# Side-chain swaps in a minibinder against a GNAT family N-acetyltransferase

The target, a GNAT family N-acetyltransferase from Actinomycetes (possibly one domain of it): MPQQTTELRTASFADLNARTLHDLLKLRIDVFVVEQNCPYPELDGRDVEPGTRHVWLTDGGAPLAYLRILADPDGVARIGRVVVAPAARGGGHAGRLMTAALEVVGNRQCVLDAQSHLVAFYTRHGFTVSGPEYVEDGIPHTPMRREAIDG

The starting design, an 85-residue minibinder: GPSEEEIREAGREAIRLIKENENLEKFFNRRFNPGIYGDIEFFSEDEIKEFFRSAARVVEAHIDELSPESRETYERIKKIIEAIQ

This is the structural model for those sequences.
């Protein structure tokens, strides 16, 4: 599959310049806060943690798609903030991001809280349900886990 | 039962119907991740079925938020998805 104008990028907070950081946060806020009207603190202080990795797709301009990988206790990676810019939707970017994210996660156990209607999408990437469904902001969520790779 | 292509065509048609109706599209995008469900062309058969089955719970719990036109469009989507279950 040709990656004509798109490139995958990964960076720690320390390696991001201010413009890039601004553009990534704008994408998250434009979708989660504005489009989806999710009334929670989007900037939770964890974007700047040394263990956090920001993963995104770009065509040389504004970011097209993004996710965040947190370093939780006990060597656990946590994926969240999966977002695709409106103009970039339908291009397979969410799946491409997940593949890239799991390469960054490596052998660590990985967790996420899936919107329940997307459990099958994450199952395709090796996650299994790890706890009971719960409702947050009127939307059912299911915690999921991908086991650490030993060996 | 339905072929892989029939299932994929049903998913494409359902997304098309959502996008043609502004009230319904806004409803979906506020409640579901459009960055993921917008990639229906890249979903497996099971992923397509699961998305619409699970989404139906949310839509039907909030049906009063949809305009009459959007409810009619959603009923068309339900029939399309039922045919491939």
């Amino acid at each position: 599959m040709p990656q004509q104008t798109t490139e995958l990028r990964t960076a720690s907070f320390a390696d991001l310049n201010a413009r890039t950081l601004h553009d990534l946060l704008k994408l998250r806020i434009d979708v989660f806060v504005v489009e989806q009207n999710c009334p929670y603190p989007e900037l939770d202080g964890r974007d700047v943690e040394p263990g956090t990795r920001h993963v995104w797709l770009t065509d040389g301009g504004a970011p097209l798609a993004y996710l965040r990988i947190l370093a939780d206790p006990d060597g656990v990676a946590r994926i969240g903030r999966v977002v695709v810019a409106p103009a970039a939707r339908g291009g397979g970017h969410a799946g491409r991001l997940m593949t890239a994210a799991l390469e960054v996660v490596g052998n660590r156990q990985c967790v996420l809280d899936a919107q329940s209607h997307l459990v099958a999408f994450y199952t395709r990437h090796g996650f299994t349900v790890s706890g009971p469904e719960y409702v947050e902001d009127g939307i059912p969520h299911t915690p999921m886990r991908r086991e650490a790779i030993d060996g | 039962g339905p072929s892989e292509e029939e299932i994929r065509e049903a998913g494409r048609e359902a997304i098309r119907l959502i996008k043609e109706n502004e009230n319904l599209e806004k409803f979906f995008n506020r409640r579901f991740n459009p960055g993921i469900y917008g990639d229906i062309e890249f979903f497996s058969e099971d992923e397509i079925k699961e998305f619409f089955r699970s989404a139906a719970r949310v839509v039907e719990a909030h049906i009063d938020e949809l305009s009459p036109e959007s409810r009619e469009t959603y009923e068309r989507i339900k029939k399309i998805i039922e045919a491939i279950q």

The site includes the target's glycine-rich stretch from Arg89 to Ala94, a hydrophobic patch around Val82, Leu118 and Phe121, and polar residues such as Glu35, Gln36, Gln115 and His117. The binder meets it with helices 2, 3 and 4 and adjoining loops. Every structure here is computed, and every statement about binding is a prediction drawn from those structures, not a measurement.

## Arg31 to Ile, Pro34 to Ile and Glu47 to Ile

The binder's Arg31 (helix 2) grazes the target's Gln115, His117 and Ile139, and Pro34 (helix 3) rests on target Arg89. Glu47 (helix 4) lies against target Ala120 and Phe121 and forms a salt bridge with Arg124. What happens when all three become isoleucine?

The variant is a poorer predicted binder than the starting design. Ile31 grazes only Ile139, Ile34 adds target Glu35, and Ile47 keeps its neighbours without the salt bridge. Binder Asn29 also loses a hydrogen bond to target Gln36. The lost polar contacts may explain the drop, but no single swap can be blamed.

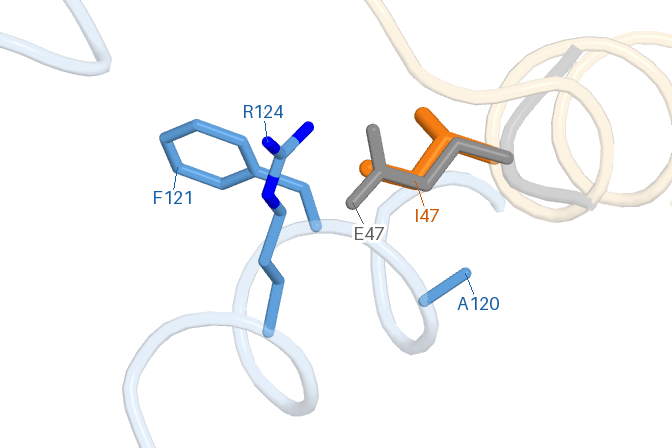
Glu47 to Ile, with the old side chain gray, the new one orange, and target Ala120, Phe121 and Arg124 blue. Only one of the repeated predictions is pictured each time, with dashes for its possible hydrogen bonds; the text goes by what most predictions agree on, which may be fewer bonds.

## Asp39 to Gln

Asp39, in binder helix 3, hydrogen-bonds to the target backbone from Gly90 through Ala94. Can glutamine take its place?

It comes out far behind in the prediction, and the binder has no reliable placement. Backbone NH groups in glycine-rich loops often cradle an anion, so a longer, neutral side chain probably mismatches in both charge and reach.

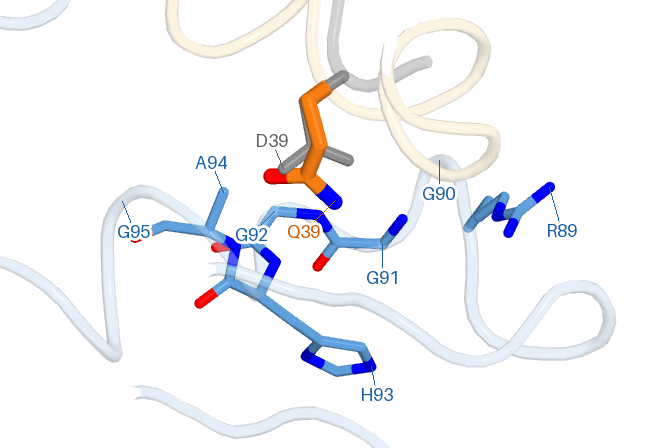
Asp39 to Gln, overlaid on the earlier design's pose, beside target Arg89 through Gly95.

## Asn33 to Gly

The binder's loop residue Asn33 hydrogen-bonds to the backbone of target Val82, while its own backbone bonds to target Gln115. What does removing its side chain do?

The predicted effect is strongly negative, and the binding arrangement becomes uncertain. Glycine cannot make the side-chain bond to Val82, which likely helps fix this loop against the target.

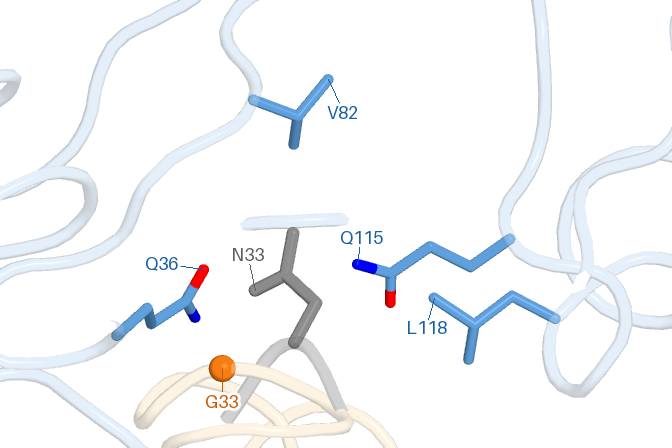
Asn33 to Gly, overlaid on the earlier design's pose, with target Gln36, Val82, Gln115 and Leu118.

## Glu50 to Lys

Glu50, on binder helix 4, sits against target Ala120. How does reversing its charge fare?

This variant is less likely to bind, by the model. Lys50 still meets Ala120, binder Phe51 gains target Leu118, and binder Glu47 loses target Phe121. Ala120 lies near the start of a target helix, where exposed NH groups may make a positive side chain unwelcome.

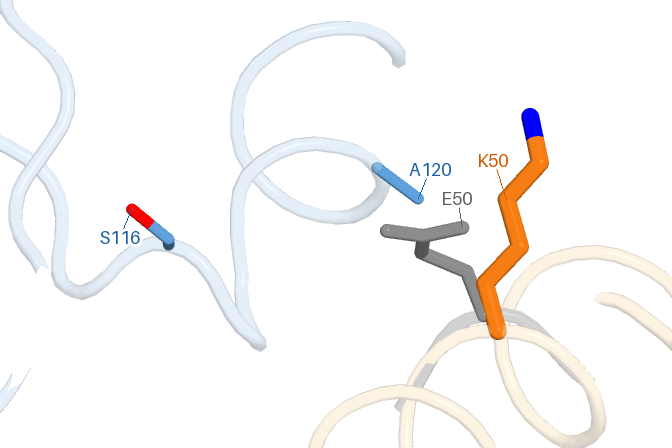
Glu50 to Lys, beside target Ser116 and Ala120.

## Phe51 to Leu

The ring of Phe51, in binder helix 4, leans on target His117. What if leucine stands there instead?

The variant comes out behind in the prediction. Leu51 still touches His117, so the contacts alone do not explain the result. A phenyl ring may simply fit the flat histidine better.

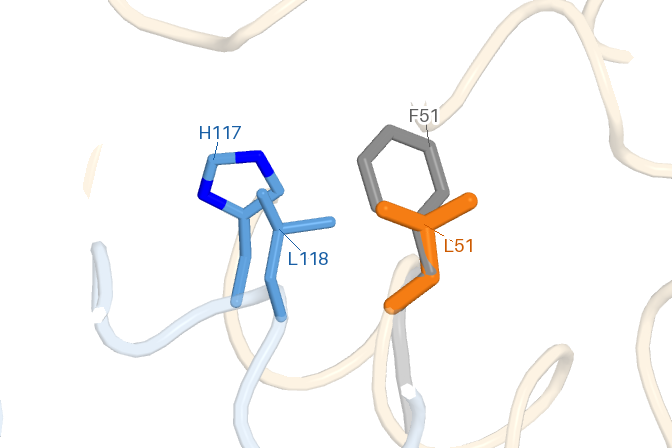
Phe51 to Leu, with target His117 and Leu118.

## Ile36 to Trp, Phe42 to Arg and Glu47 to Asp

In binder helix 3, Ile36 nestles among target Val82, Ala94, Leu118 and Phe121, and Phe42 covers target Gly91 and Gly92. Binder Glu47 pairs with target Arg124. What follows from tryptophan, arginine and aspartate at these positions?

The result is a much poorer predicted binder, with no dependable position on the target. Tryptophan may be too bulky for the hydrophobic patch, though either accompanying swap could also contribute.

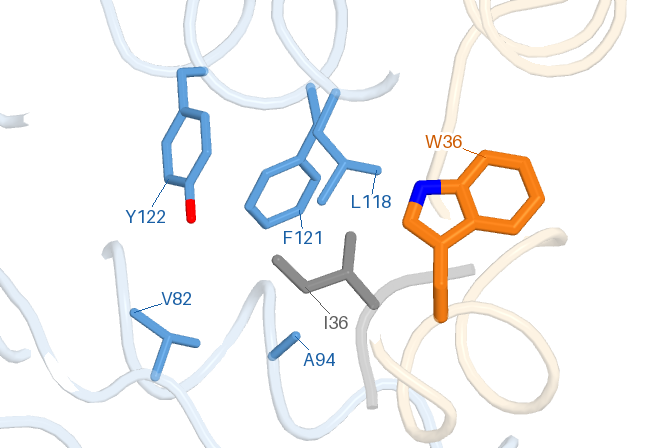
Ile36 to Trp, overlaid on the earlier design's pose, among target Val82, Ala94, Leu118, Phe121 and Tyr122.

## Phe43 to Trp, Phe51 to Tyr and Ser54 to Thr

The binder's loop residue Phe43 only skims target Phe121 and Arg124, while Phe51 and Ser54 in helix 4 both contact target His117. How does enlarging all three turn out?

The predicted effect is negative. Trp43 settles onto Phe121, Tyr51 adds target Leu118, Thr54 adds target Ser116, and binder His62 bonds to the backbone of target Gly138. Binder Glu47 loses Phe121. These changes are mostly gains and do not account for the outcome: more contact need not mean a better fit.

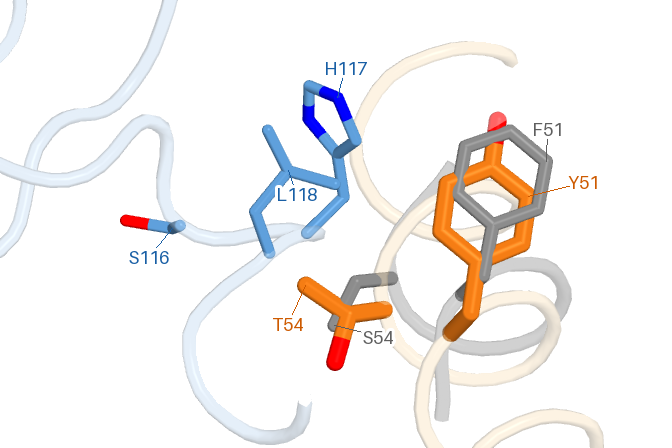
Ser54 to Thr and Phe51 to Tyr, beside target Ser116, His117 and Leu118.

## Arg30 to Leu

Arg30, in binder helix 2, lies along target Gln36. What does a hydrophobic leucine do here?

By the model, the variant is far less likely to bind, and its docking is unresolved. This polar part of the target may prefer a neighbour with a polar end, although the original contact hardly explains so large a drop.

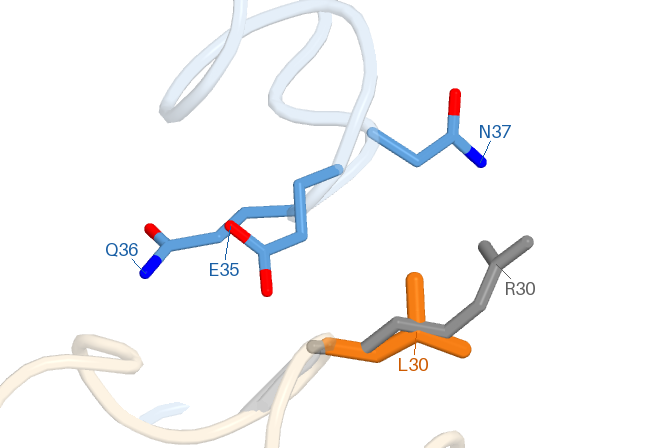
Arg30 to Leu, overlaid on the earlier design's pose, near target Glu35, Gln36 and Asn37.

## Asp39 to Thr

Binder Asp39 offers its carboxylate to the target backbone from Gly90 to Ala94. Can threonine's hydroxyl serve there?

The variant falls far behind in the prediction, and no trustworthy complex emerges. With both glutamine and threonine disfavored, polarity alone seems insufficient, and the loop probably needs a compact negative group.

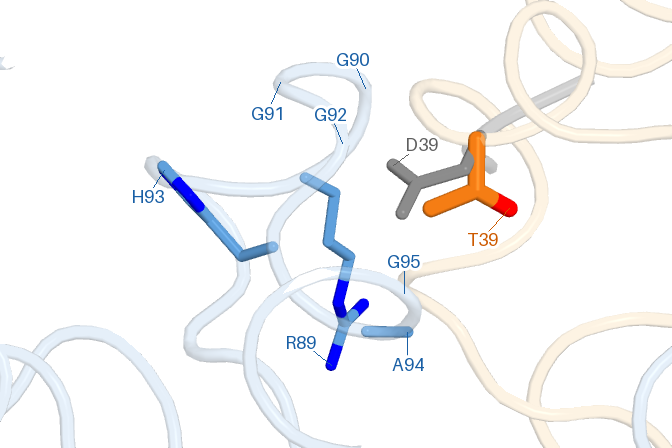
Asp39 to Thr, overlaid on the earlier design's pose, with target Arg89 through Gly95.

## Ser54 to Gln

The small Ser54 of binder helix 4 sits against target His117. What comes of lengthening it to glutamine?

This is a poorer predicted binder. Gln54 keeps the contact, and the backbone of binder Asn33 gains a hydrogen bond to His117, so the contacts give no clear cause. Limited room beside the histidine would fit both this result and the variant containing Thr54.

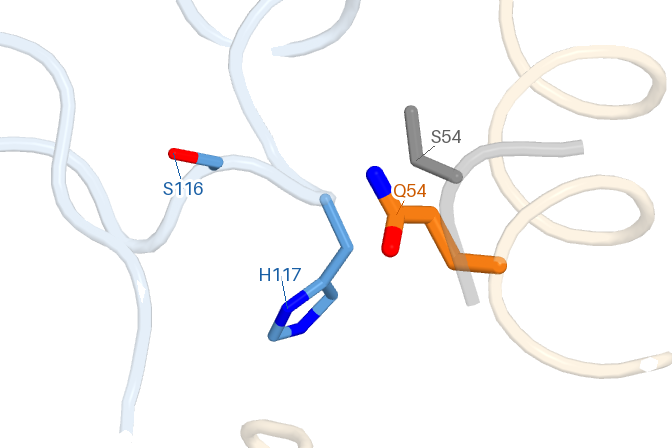
Ser54 to Gln, next to target Ser116 and His117.

## Pro34 to Leu

Pro34 begins binder helix 3 and touches target Arg89. How does leucine compare?

The predicted effect is large and negative, leaving the binder without a credible placement. Proline's ring may hold the backbone in shape next to binder Asn33. The variant containing Ile34 also trails, though by less and with other swaps present.

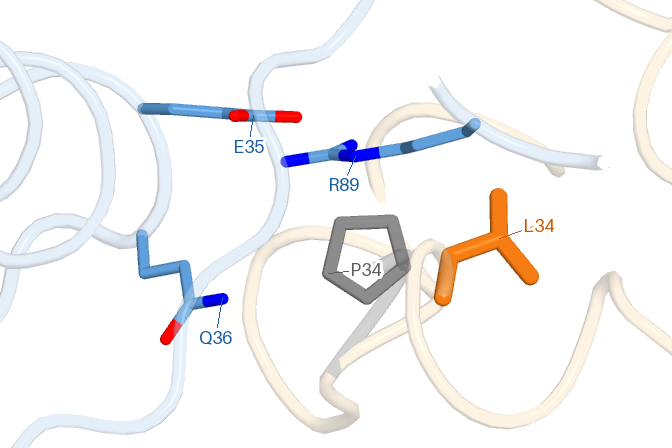
Pro34 to Leu, with target Glu35, Gln36 and Arg89.

## Arg31 to Leu, Gly38 to Ala and Ser54 to Gly

Binder Arg31 brushes target Gln115, His117 and Ile139, Gly38 in helix 3 just reaches target Gly90, and Ser54 contacts His117. What is the combined effect of leucine, alanine and glycine?

The variant comes out far ahead in the prediction and replaces the starting design as the best design so far. Leu31 lightly touches Gln115 and Ile139, Ala38 rests on target Arg89, and Gly54 makes only faint contact with His117. Binder Asp39 loses its bond to target Ala94, and binder Glu47 sits less closely against target Arg124.

Alanine may steady helix 3, and glycine may make room for His117, but their contributions cannot be separated from that of Leu31. All three swaps carry forward.

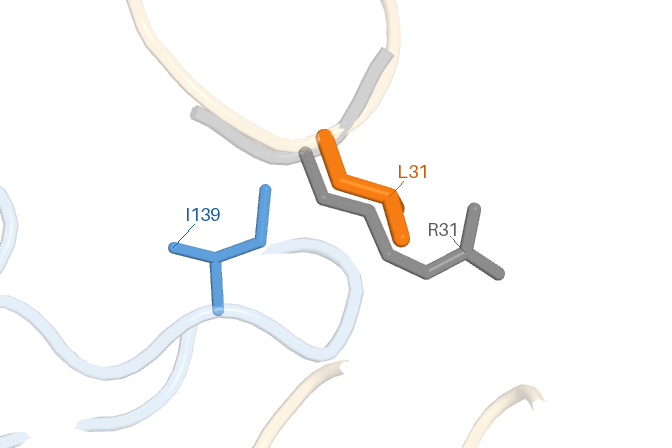
Arg31 to Leu, beside target Ile139.

## Arg30 to Tyr, Ile36 to Leu and Phe42 to Thr

In the best design so far, Arg30 touches target Gln36 and Asn37, Ile36 meets target Val82, Leu118 and Phe121, and Phe42 covers target Gly91 and Gly92. How do tyrosine, leucine and threonine fare together?

They make a much poorer predicted binder. Tyr30 keeps the same partners, Leu36 trades Val82 for target Ala94 and Tyr122, and Thr42 leaves the glycines while its backbone bonds to target Arg124. Binder Asp39 loses its bond to target His93. A disturbed fit across the patch and loop is plausible, with no one swap identifiable as the cause.

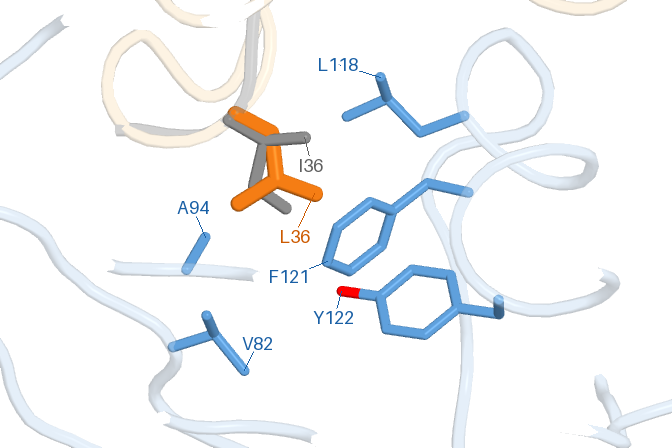
Ile36 to Leu, among target Val82, Ala94, Leu118, Phe121 and Tyr122.

## Arg30 to Gln

Binder Arg30 lies against target Gln36 and Asn37. What happens with an uncharged glutamine?

The prediction is essentially unchanged, and the best design so far keeps arginine. Gln30 retains Gln36 but gives up Asn37. Positive charge appears dispensable, while the leucine result, obtained on the starting design, suggests that polarity matters.

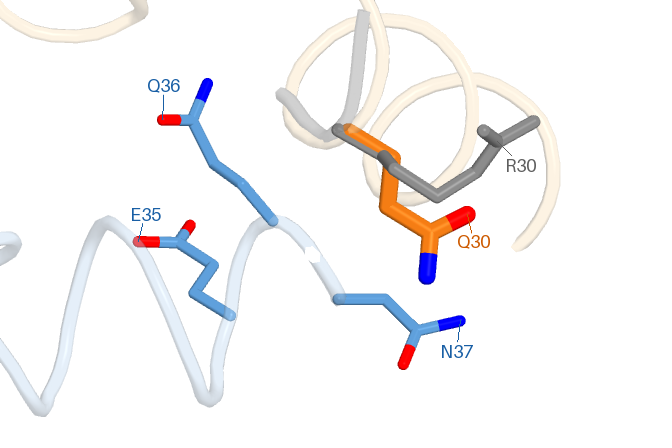
Arg30 to Gln, near target Glu35, Gln36 and Asn37.

## Ile36 to Pro

Binder Ile36 reaches from helix 3 to target Val82, Leu118 and Phe121. Can proline do that job?

Binding becomes much less likely, by the model. Pro36 touches target Ala94 and Leu118 but misses Val82 and Phe121, and new contacts elsewhere do not compensate. Proline probably fills the patch poorly and may also distort the helix.

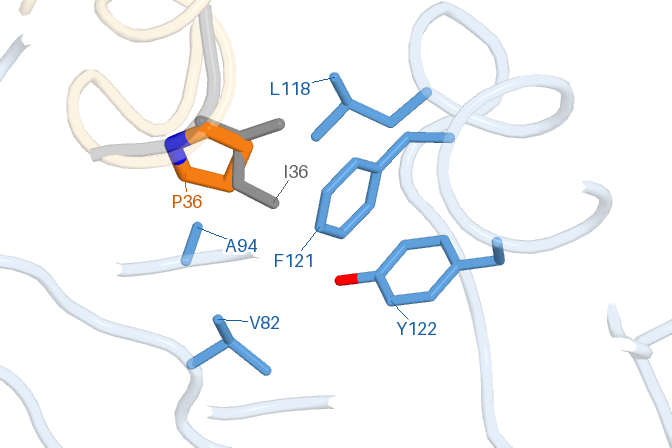
Ile36 to Pro, with target Val82, Ala94, Leu118, Phe121 and Tyr122.

## His62 to Arg

His62, on binder helix 4, has only a glancing contact with target Gly138. What does arginine change?

The variant is a better predicted binder and becomes the best design so far, so Arg62 carries forward. It hydrogen-bonds to the backbone of target Asp137. The longer side chain likely brings a donor within easy reach of this loop.

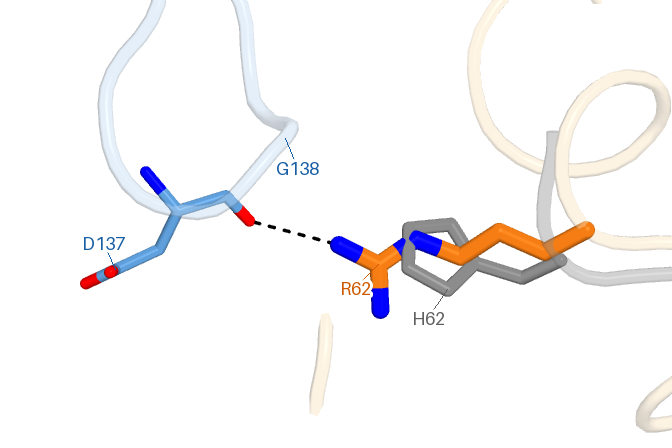
His62 to Arg, beside target Asp137 and Gly138.

## Asn33 to Tyr

Binder Asn33 links to the backbone of target Val82 through its side chain and to target Gln115 through its backbone. How does a large aromatic residue do here?

It ends up far behind in the prediction. Tyr33 lies against target Gln115 and Leu118 without those hydrogen bonds. Binder Ile36 also loses Val82, and binder Glu50 loses a bond to target Val119. Taken with the glycine result, this suggests that asparagine's size and bonding geometry both matter.

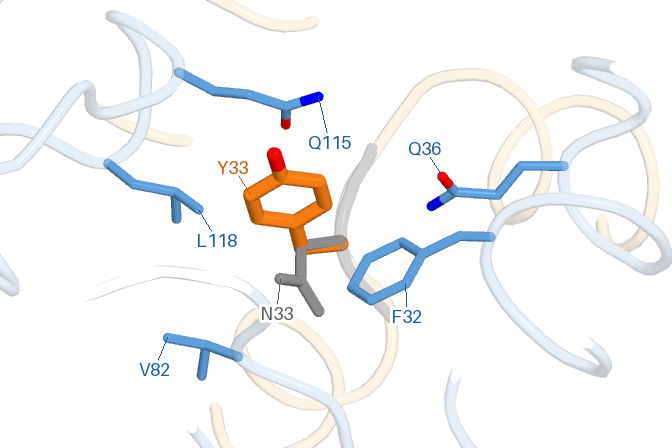
Asn33 to Tyr, with target Gln36, Val82, Gln115 and Leu118.

## Glu50 to Asn

In the best design so far, Glu50 contacts target His117, Val119 and Ala120, and hydrogen-bonds to the backbone at Val119 and Ala120. What does a shorter, neutral asparagine do?

The predicted effect is positive, and Asn50 joins the best design so far. It keeps those bonds and adds the backbone of target Ser116. Binder Phe51 gains a backbone-to-backbone bond with His117, while binder Ile36 and Arg57 reach target Ala94 and Pro140, respectively.

An amide can both donate and accept hydrogen bonds, and the shorter side chain may let helix 4 sit closer. Lysine, which is long and can only donate, would offer neither advantage.

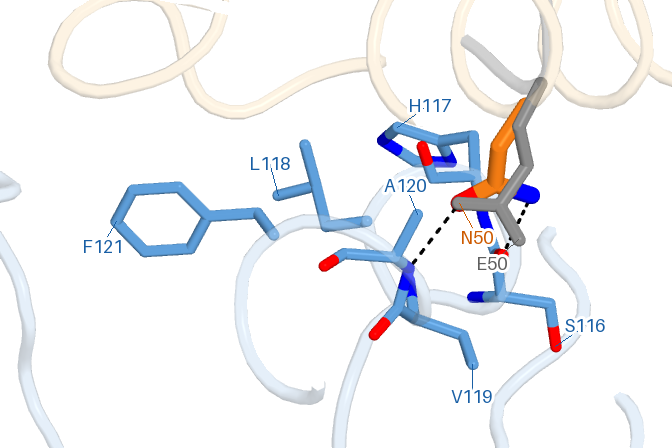
Glu50 to Asn, along target Ser116 through Phe121.

## Ile36 to Lys

Binder Ile36 now sits among target Val82, Ala94, Leu118 and Phe121. What is the effect of lysine there?

The variant is a far poorer predicted binder, with no well-defined position on the target, so isoleucine stays. Burying a charge among these nonpolar side chains is probably too costly.

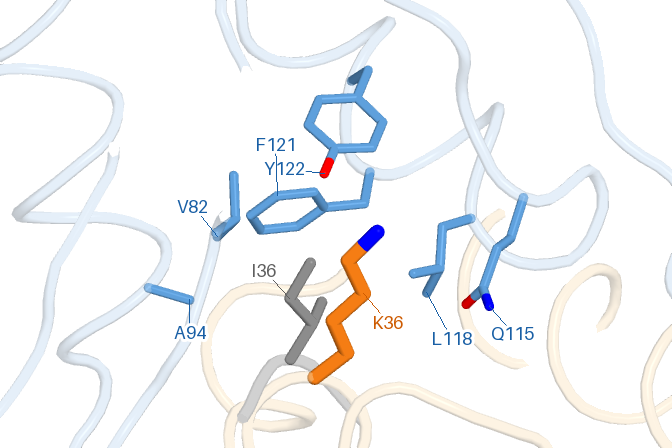
Ile36 to Lys, overlaid on the earlier design's pose, among target Val82, Ala94, Leu118 and Phe121.

## The final design and what this target wants

The best design overall combines Arg31 to Leu, Gly38 to Ala, Glu50 to Asn, Ser54 to Gly and His62 to Arg. It is a far better predicted binder than the start, and its interface is modelled with confidence.

Its sequence: GPSEEEIREAGREAIRLIKENENLEKFFNRLFNPGIYADIEFFSEDEIKNFFRGAARVVEARIDELSPESRETYERIKKIIEAIQ

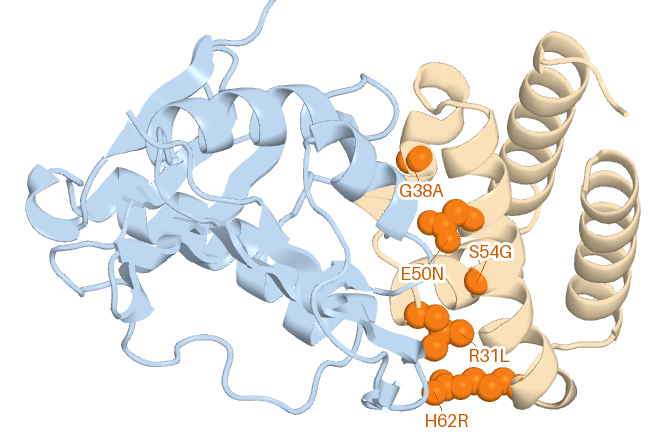
The whole final complex, with the target pale blue, the binder pale orange, and side chains that differ from the start as orange spheres.

At the core, the predictions favor binder Asp39 as a compact anion for the target's glycine-rich loop, Ile36 as a medium-sized, branched group for the hydrophobic patch, and Asn33 as a short amide for the backbone of target Val82, with Pro34 beside it. Every single swap at these positions has a large negative predicted effect.

Along binder helix 4, the predictions favor Asn50 and Arg62, which bond to target backbone, and Phe51 against target His117. A small residue seems to suit binder position 54, and a flexible polar one position 30. Leu31, Ala38 and Gly54 are supported only as a set. Binder Phe42 over the target's glycines and Glu47 opposite target Arg124 look worth keeping, though neither is tested alone.

The predictions argue against a neutral residue at binder position 39, charge or proline at 36, glycine or a bulky ring at 33, leucine at 30, 34 or 51, lysine at 50, and a long side chain at 54.